The target is a core-binding (CB) domain-containing protein from Pseudomonadaceae.

Target sequence: MLTRELNHKIHLYKSRGGKASRRRSAQRMLEFVNWCNCEAHQTGKKHVHKFFEEKNFAPSTARDYWYAIKTLWELMGRVGEPPKPCGLKRLVKASS

Starting nanobody, numbered sequentially along the chain: QVQLVESGGGLVQAGDSLRVSCAGSGFTFIFLAMGWFRQAPGKEREFVASISVFGDTAYADSVRGRFTISRDNAESMMYLQMNSLKPEDTAVYYCAAIEFGVEPVERPEEYDYWGQGTQVTVSS

A model of the two together, with the target as the first chain:
Amino acid sequence: MLTRELNHKIHLYKSRGGKASRRRSAQRMLEFVNWCNCEAHQTGKKHVHKFFEEKNFAPSTARDYWYAIKTLWELMGRVGEPPKPCGLKRLVKASS
Amino acid sequence: QVQLVESGGGLVQAGDSLRVSCAGSGFTFIFLAMGWFRQAPGKEREFVASISVFGDTAYADSVRGRFTISRDNAESMMYLQMNSLKPEDTAVYYCAAIEFGVEPVERPEEYDYWGQGTQVTVSS
């Protein structure tokens, strides 16, 4: 579930820059949180692993969801990145 | 599967108020973007109002200032409060939904789920 504060941060994120990519990223964040069926601050490495195992996305789609989850964690104030699913390292460059 | 059921339609006089409701089930309601559409006899279905998962709203110009869309996530309900009703508001009112809609959606073809409709008749 989303707290009121996190809901607001996701809303602001999707509104910045006027980009369709931010809109789609916000949709993917909501989809992940809904799938986890818990409060967003309780989502962890195990949720991320299971999400990608069960969804079995094509590599480009997996990359898009991984970046959405990474942004979600940043909006929650987390340090570090969510775990990358197996096979994704070739398609995703580490930031910084 | 998302299921939507409208209620609260009826016959009222011009100038009256009426509230129609849409009950949602089969999905986590807080993640549905929703909207109201209407279709009068002999006319195409037209957009009335919509509300995103974040509560952003959009209205057709013909209803702006008279109609208010709202949602109650705790009760899994969406509402359309219709004030200052006119005979031209006579139509079947449909609720519609789409999963994870982060903006208000005005185009009917973007909605995946539809209710059966409720009749609103405004006599002069």
């Amino acid at each position: 579930m989303l707290t009121r504060e996190l809901n607001h941060k996701i809303h602001l994120y999707k509104s910045r820059g006027g980009k369709a990519s931010r809109r789609r990223s916000a949709q993917r964040m909501l989809e992940f949180v809904n799938w986890c069926n818990c409060e967003a601050h309780q989502t962890g490495k195990k949720h991320v692993h299971k999400f990608f195992e069960e969804k079995n996305f094509a590599p480009s789609t997996a990359r898009d969801y991984w970046y959405a989850i990474k942004t979600l964690w940043e909006l929650m104030g987390r340090v570090g990145e969510p775990p990358k699913p197996c096979g994704l390292k070739r398609l995703v460059k580490a930031s910084s | 599967q998302v299921q939507l059921v409208e209620s609260g339609g009826g016959l009222v006089q011009a100038g009256d108020s009426l509230r129609v409701s849409c009950a949602g089930s089969g999905f986590t309601f807080i993640f549905l973007a929703m909207g109201w559409f209407r279709q009068a006899p002999g006319k195409e279905r037209e957009f009335v109002a919509s509300i995103s998962v974040f509560g952003d709203t959009a209205y057709a110009d013909s209803v702006r200032g008279r109609f208010t869309i709202s949602r109650d996530n705790a009760e899994s309900m969406m509402y359309l409060q219709m004030n200052s009703l006119k005979p031209e508001d006579t139509a079947v009112y449909y609720c519609a939904a789409i999963e994870f809609g982060v903006e208000p959606v005005e185009r009917p073809e973007e909605y995946d789920y539809w209710g059966q409709g409720t009749q609103v008749t405004v006599s002069s």

Every structure and binding effect described here comes from prediction rather than measurement.

## Valine at 100

What happens when F100V puts a small, branched side chain into the nanobody's CDR3? This candidate is predicted to bind more weakly than the starting design. F100 lies against the target's helical residues Q27, L30, E31 and N34, with a backbone hydrogen bond to Q27. With valine the nanobody adopts a different pose, and position 100 meets the target's N7, I10, H11 and L30. The broad ring may help hold the original orientation, so we keep it.

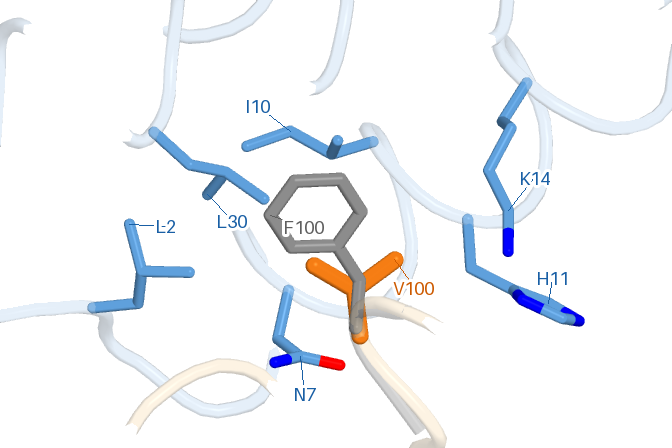
F100V near target N7, I10, H11 and L30, with the old binder laid onto the new pose, the old side chain gray, the new one orange and target residues blue. These views use one predicted model apiece and draw its polar contacts as dashes; only those that persist from model to model count as bonds in the text.

## Tyrosine at 31

How does CDR1 take F31Y, which adds only a hydroxyl? The change is predicted to be severely damaging. The binder's F31 rests against the target's L30 and N34, whereas the tyrosine candidate has no reliable placement on the target. A polar tip may be awkward to accommodate here, though there are no dependable new contacts to confirm it.

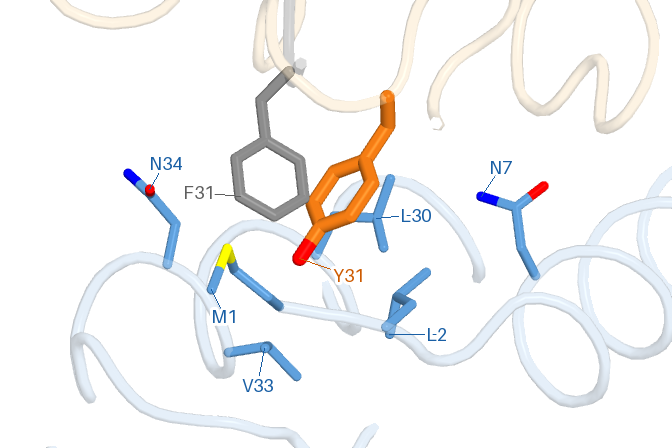
F31Y with target residues including L2, L30, V33 and N34.

## Leucine at 102

Is there room in CDR3 for the extra carbon of V102L? The candidate is expected to be a much weaker binder. V102 nestles among the target's K14, R23, A26 and Q27, and its backbone hydrogen-bonds to K14. With leucine, the arrangement of the complex becomes uncertain. A longer side chain could push the loop away from a snug site.

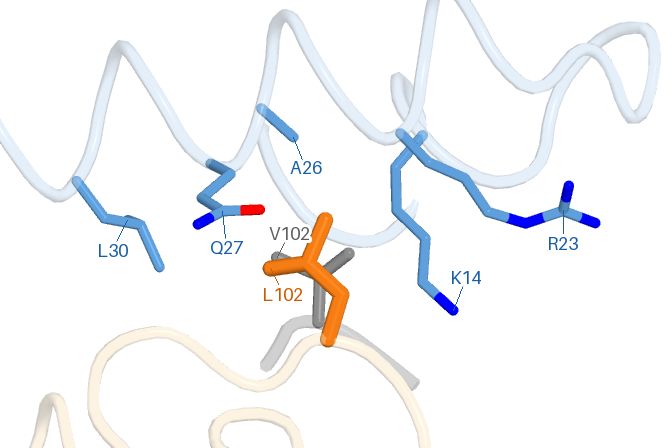
V102L among target K14, R23, A26 and Q27.

## Serine at 54

What does F54S, an exchange of a ring for a small polar group, do in CDR2? It is predicted to be strongly deleterious. The binder's F54 covers the target's helical residues N7, I10, H11 and K14, and no convincing binding mode emerges with serine. Serine presumably offers too little nonpolar surface for I10 and the hydrocarbon stem of K14.

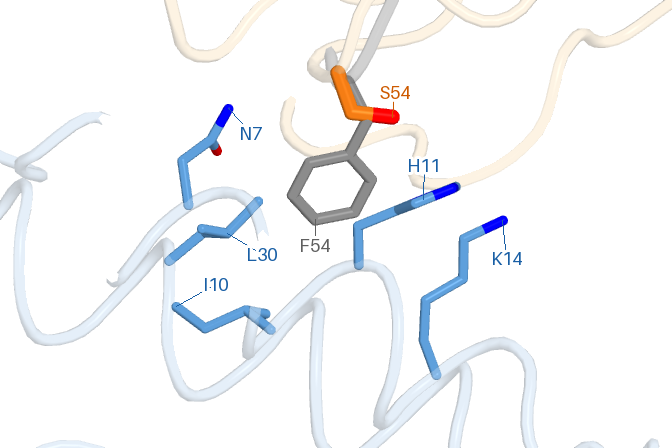
F54S beside target N7, I10, H11 and K14, with the variant laid onto the earlier design's pose.

## Isoleucine at 31

And if CDR1 receives F31I, hydrophobic but not aromatic? Much weaker binding is predicted. Where phenylalanine meets the target's L30 and N34, isoleucine leaves the nanobody without a well-defined position. Being oily is apparently not enough, and the reach or flatness of the ring may matter too.

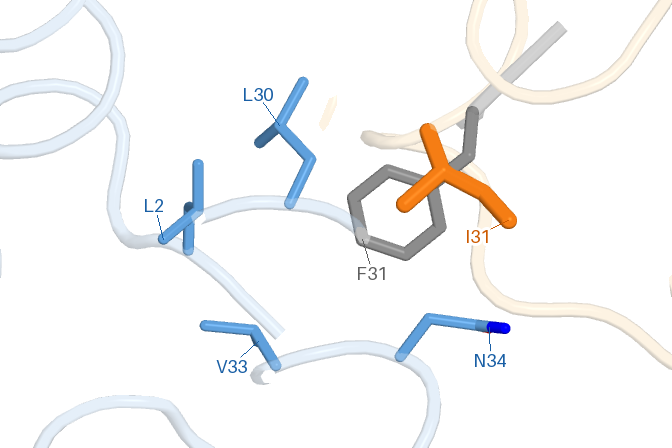
F31I near target L2, L30, V33 and N34.

## Tryptophan at 31

Where does the larger ring of F31W leave us? It is predicted to be tolerated, with no clear gain. W31 keeps the contacts with the target's L30 and N34, reaches L2 and forms a hydrogen bond to N34. Meanwhile the binder's T28 loses its own hydrogen bond to N34, so gains and losses may cancel. The starting nanobody remains the best design so far.

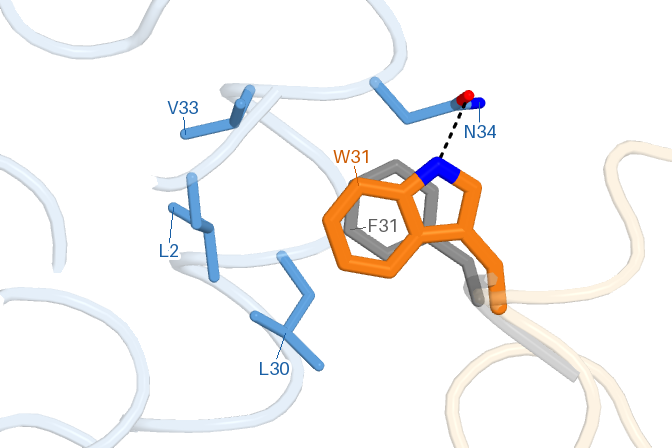
F31W alongside target L2, L30, V33 and N34.

## Serine at 56

What follows when D56S removes a negative charge from CDR2? The prediction is that this is highly damaging. The binder's D56 forms a salt bridge with the target's K14, and the serine candidate cannot be placed with any certainty. Serine can make hydrogen bonds but cannot balance a lysine's charge, which suggests that the charge pairing matters.

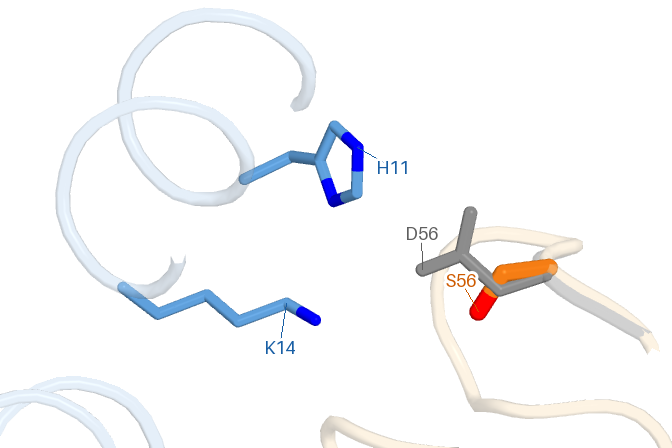
D56S near target H11 and K14, with the variant laid onto the earlier design's pose.

## Glutamine at 102

How does a polar side chain fare in CDR3 with V102Q? This candidate is predicted to bind far more weakly. Valine's fit among the target's K14, R23, A26 and Q27 gives way to an unresolved binding mode. Leucine and glutamine differ in polarity but both extend farther than valine, so limited space is a reasonable explanation for both.

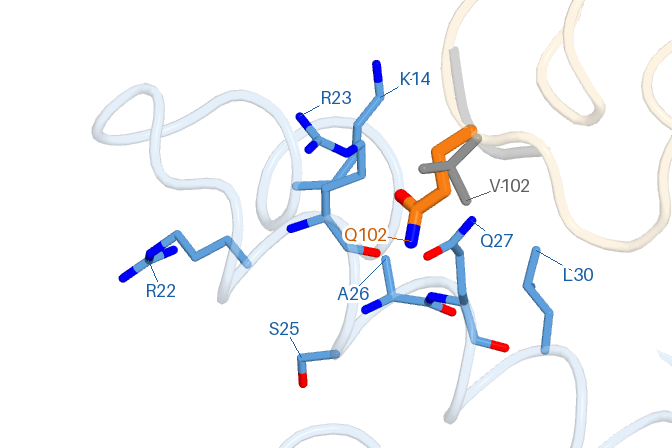
V102Q among target K14, R23, A26 and Q27, with the variant laid onto the earlier design's pose.

## Aspartate at 103

What comes of E103D, which shortens a CDR3 acid by one carbon? The change is predicted to be beneficial. E103 touches the target's K14 and R23 without forming salt bridges, while D103 forms them with both. The charge is the same, so the gain probably comes from where the shorter side chain holds its carboxylate. We carry E103D forward in the best design so far.

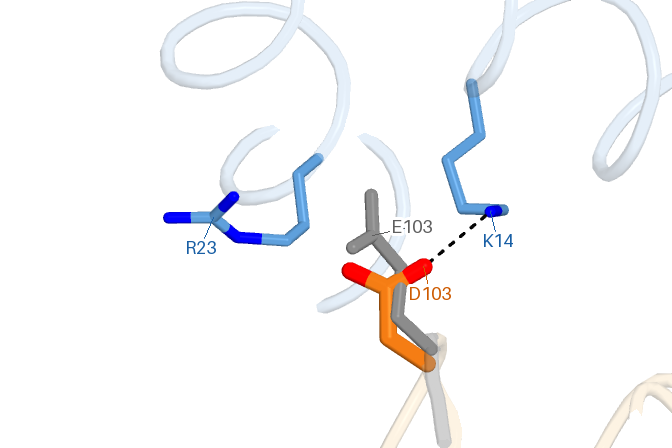
E103D with target K14 and R23.

## Alanine at 54

On that background, what do you expect from F54A in CDR2? It is expected to give a much weaker binder. The ring that spans the target's N7, I10, H11 and K14 shrinks to a methyl group, and no trustworthy complex results. Since alanine is nonpolar, missing surface explains the alanine and serine results better than polarity does.

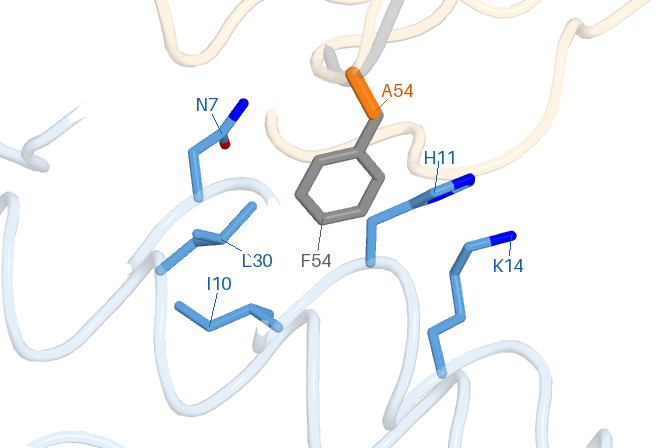
F54A beside target N7, I10, H11 and K14, with the variant laid onto the earlier design's pose.

## Lysine at 98

What is the effect of I98K, a positive charge near the start of CDR3? This candidate is predicted to bind more tightly than the best design so far. Neither isoleucine nor lysine makes a lasting contact with the target, so the contacts do not explain the gain. An influence on the loop's shape is possible but unproven. I98K joins E103D in the best design so far.

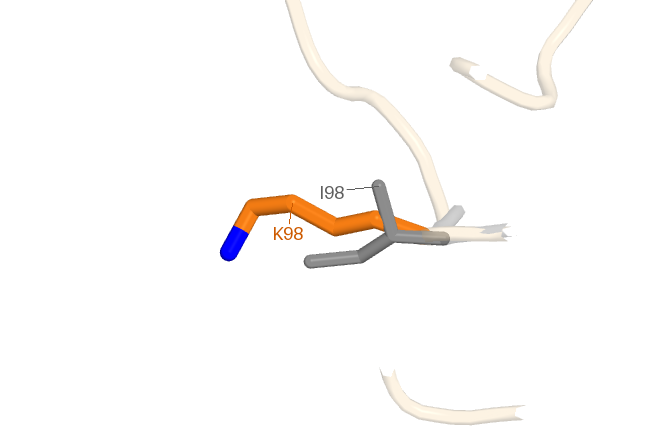
I98K, with no target residue close enough to be drawn.

## Tyrosine at 54

What if CDR2 keeps its ring and gains a hydroxyl through F54Y? The change is predicted to be very damaging. Phenylalanine sits against the target's N7, I10, H11 and K14, but with tyrosine the docking becomes unreliable. An aromatic ring alone evidently does not suffice, and the hydroxyl may crowd the site or be buried without a partner.

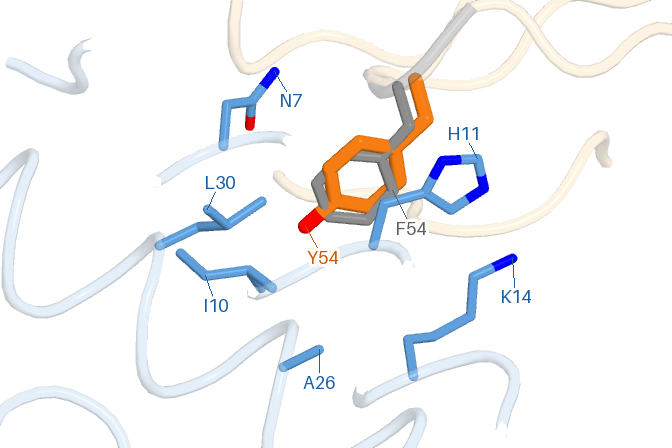
F54Y with target residues including N7, I10, H11 and K14.

## Serine at 100

How does CDR3 respond to the small hydroxyl side chain of F100S? We get a candidate that is expected to be a far weaker binder. In the best design so far, F100 lies along the target's Q27, L30, E31 and N34, whereas the serine version finds no clear binding position. Although most of those target residues are polar, they seem to favor a broad surface over a small hydrogen-bonding group.

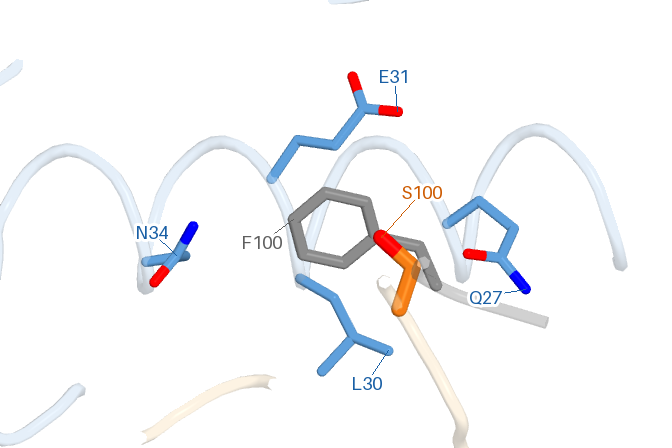
F100S facing target Q27, L30, E31 and N34.

## Methionine at 54

Can a long, flexible hydrophobic side chain serve in CDR2, as in F54M? The change is predicted to be markedly deleterious. M54 still touches the target's I10, H11 and K14, but lacks phenylalanine's contact with N7. Together with serine, alanine and tyrosine, this suggests a site closely matched to a flat, wholly nonpolar ring.

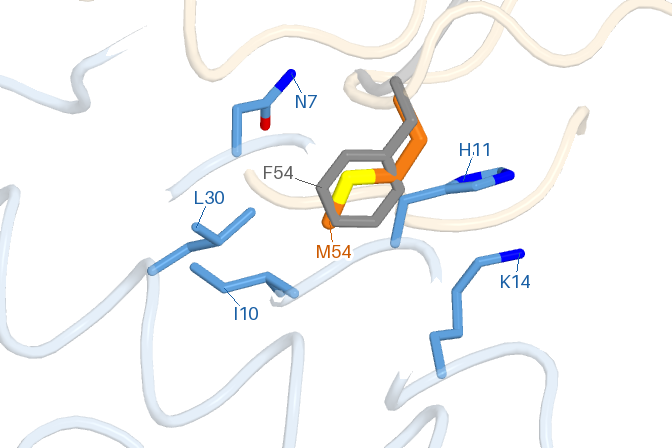
F54M against target N7, I10, H11 and K14.

## Leucine at 31

What does F31L do in CDR1? Binding is predicted to be much weaker. In the best design so far, F31 reaches the target's M1 and L2, in the N-terminal loop, as well as L30 and N34. Leucine retains only L30 and N34. Elsewhere on the binder, T28 loses its hydrogen bond to N34 and V53 loses touch with L30, so the ring may also help seat its neighbors.

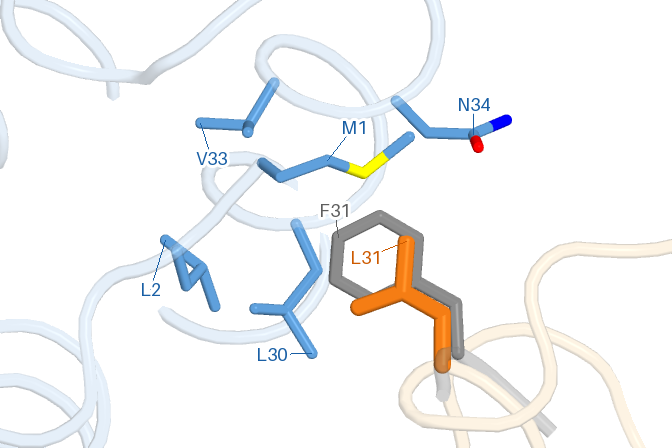
F31L near target M1, L2, L30 and N34.

## Tyrosine at 100

How does an added hydroxyl play out in CDR3, with F100Y? The change is predicted to be neutral. Y100 preserves the ring's contacts with the target's Q27, L30, E31 and N34, and adds a hydrogen bond to N34. However, the binder's T28 no longer touches M1, and the side of V102 no longer rests against K14. A polar partner may be why this site accepts tyrosine, but with no net gain we keep F100.

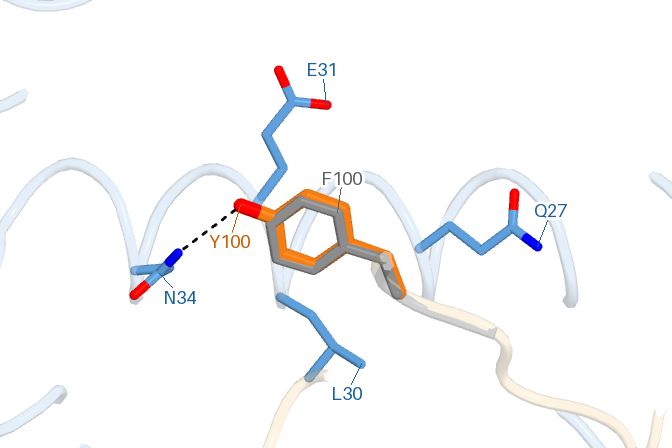
F100Y along target Q27, L30, E31 and N34.

## Asparagine at 103

What happens with D103N, which keeps the shape of this CDR3 residue but removes its charge? The candidate is expected to be a weaker binder. The salt bridges from D103 to the target's K14 and R23 give way to a hydrogen bond with K14 alone. Taking glutamate and asparagine together, the site appears to want both a short side chain and a negative charge, so D103 stays.

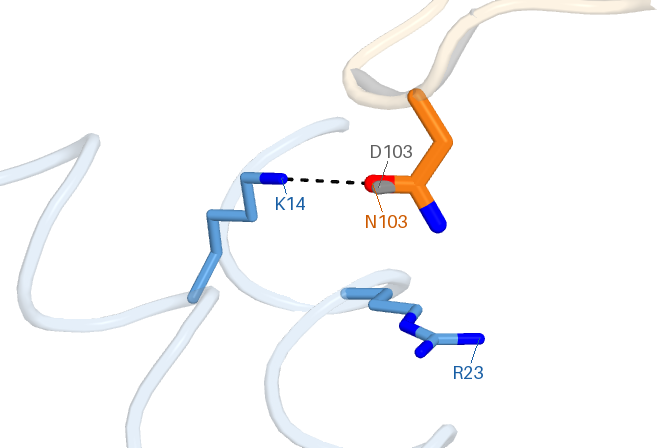
D103N next to target K14 and R23.

## Isoleucine at 100

What about the branched side chain of F100I in CDR3? It is predicted to bind more weakly than the best design so far. Like phenylalanine, I100 contacts the target's Q27, L30, E31 and N34, and it adds a backbone hydrogen bond to Q27. The binder's I30 also gains contact with L2, and F54 with L30. But the hydrogen bond from T28 to N34 disappears, as do the D56 salt bridge and V102 backbone hydrogen bond to K14. Those losses probably outweigh the gains, and F100 stays.

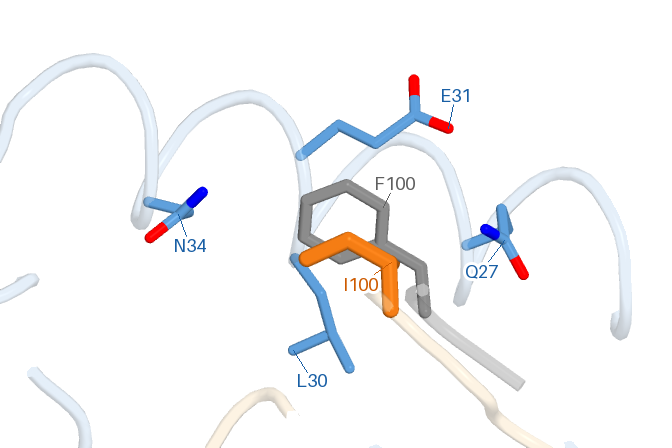
F100I along target Q27, L30, E31 and N34.

## What the target asks of a binder

The best design overall is I98K/E103D. It is predicted to bind much more tightly than the starting nanobody, and its modelled interface is well defined.

Final sequence: QVQLVESGGGLVQAGDSLRVSCAGSGFTFIFLAMGWFRQAPGKEREFVASISVFGDTAYADSVRGRFTISRDNAESMMYLQMNSLKPEDTAVYYCAAKEFGVDPVERPEEYDYWGQGTQVTVSS

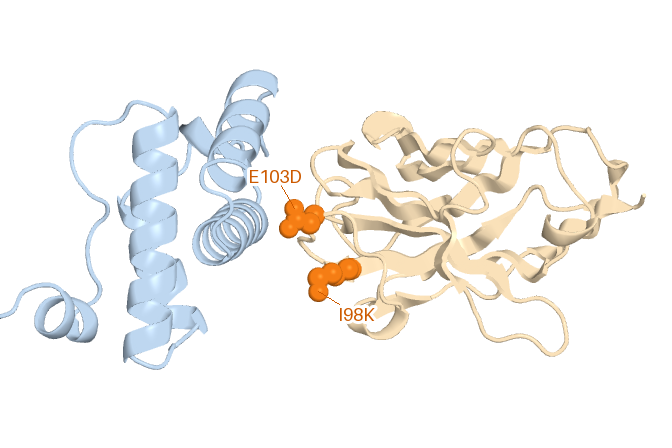
The whole final complex, with the target pale blue, the binder pale orange and the side chains changed by I98K/E103D as orange spheres.

The predictions favor aromatic rings laid against the target's helices. Binder position 54 wants phenylalanine over N7, I10, H11 and K14, with no tested substitute accepted. Position 31 takes phenylalanine or tryptophan beside L2, L30 and N34, and position 100 takes phenylalanine or tyrosine along Q27, L30, E31 and N34. Binder residues T28, I30 and V53 add contacts with the target's M1, L30 and N34, though they were never varied.

Around the target's K14, the predictions favor short acids and a compact hydrophobic residue. The binder's D56 pairs with K14 and hydrogen-bonds to H11, D103 pairs with K14 and R23, and V102 fits beside A26 while its backbone bonds to K14. Lysine is favored over isoleucine at binder position 98, for reasons the contacts do not reveal.

The changes to avoid, by these predictions, are small or aliphatic replacements for the rings, tyrosine at 31 or 54, longer side chains at 102, and loss of the negative charge at 56 or 103. A new hydrogen bond should be weighed against the whole interface, since it can come with lost contacts elsewhere.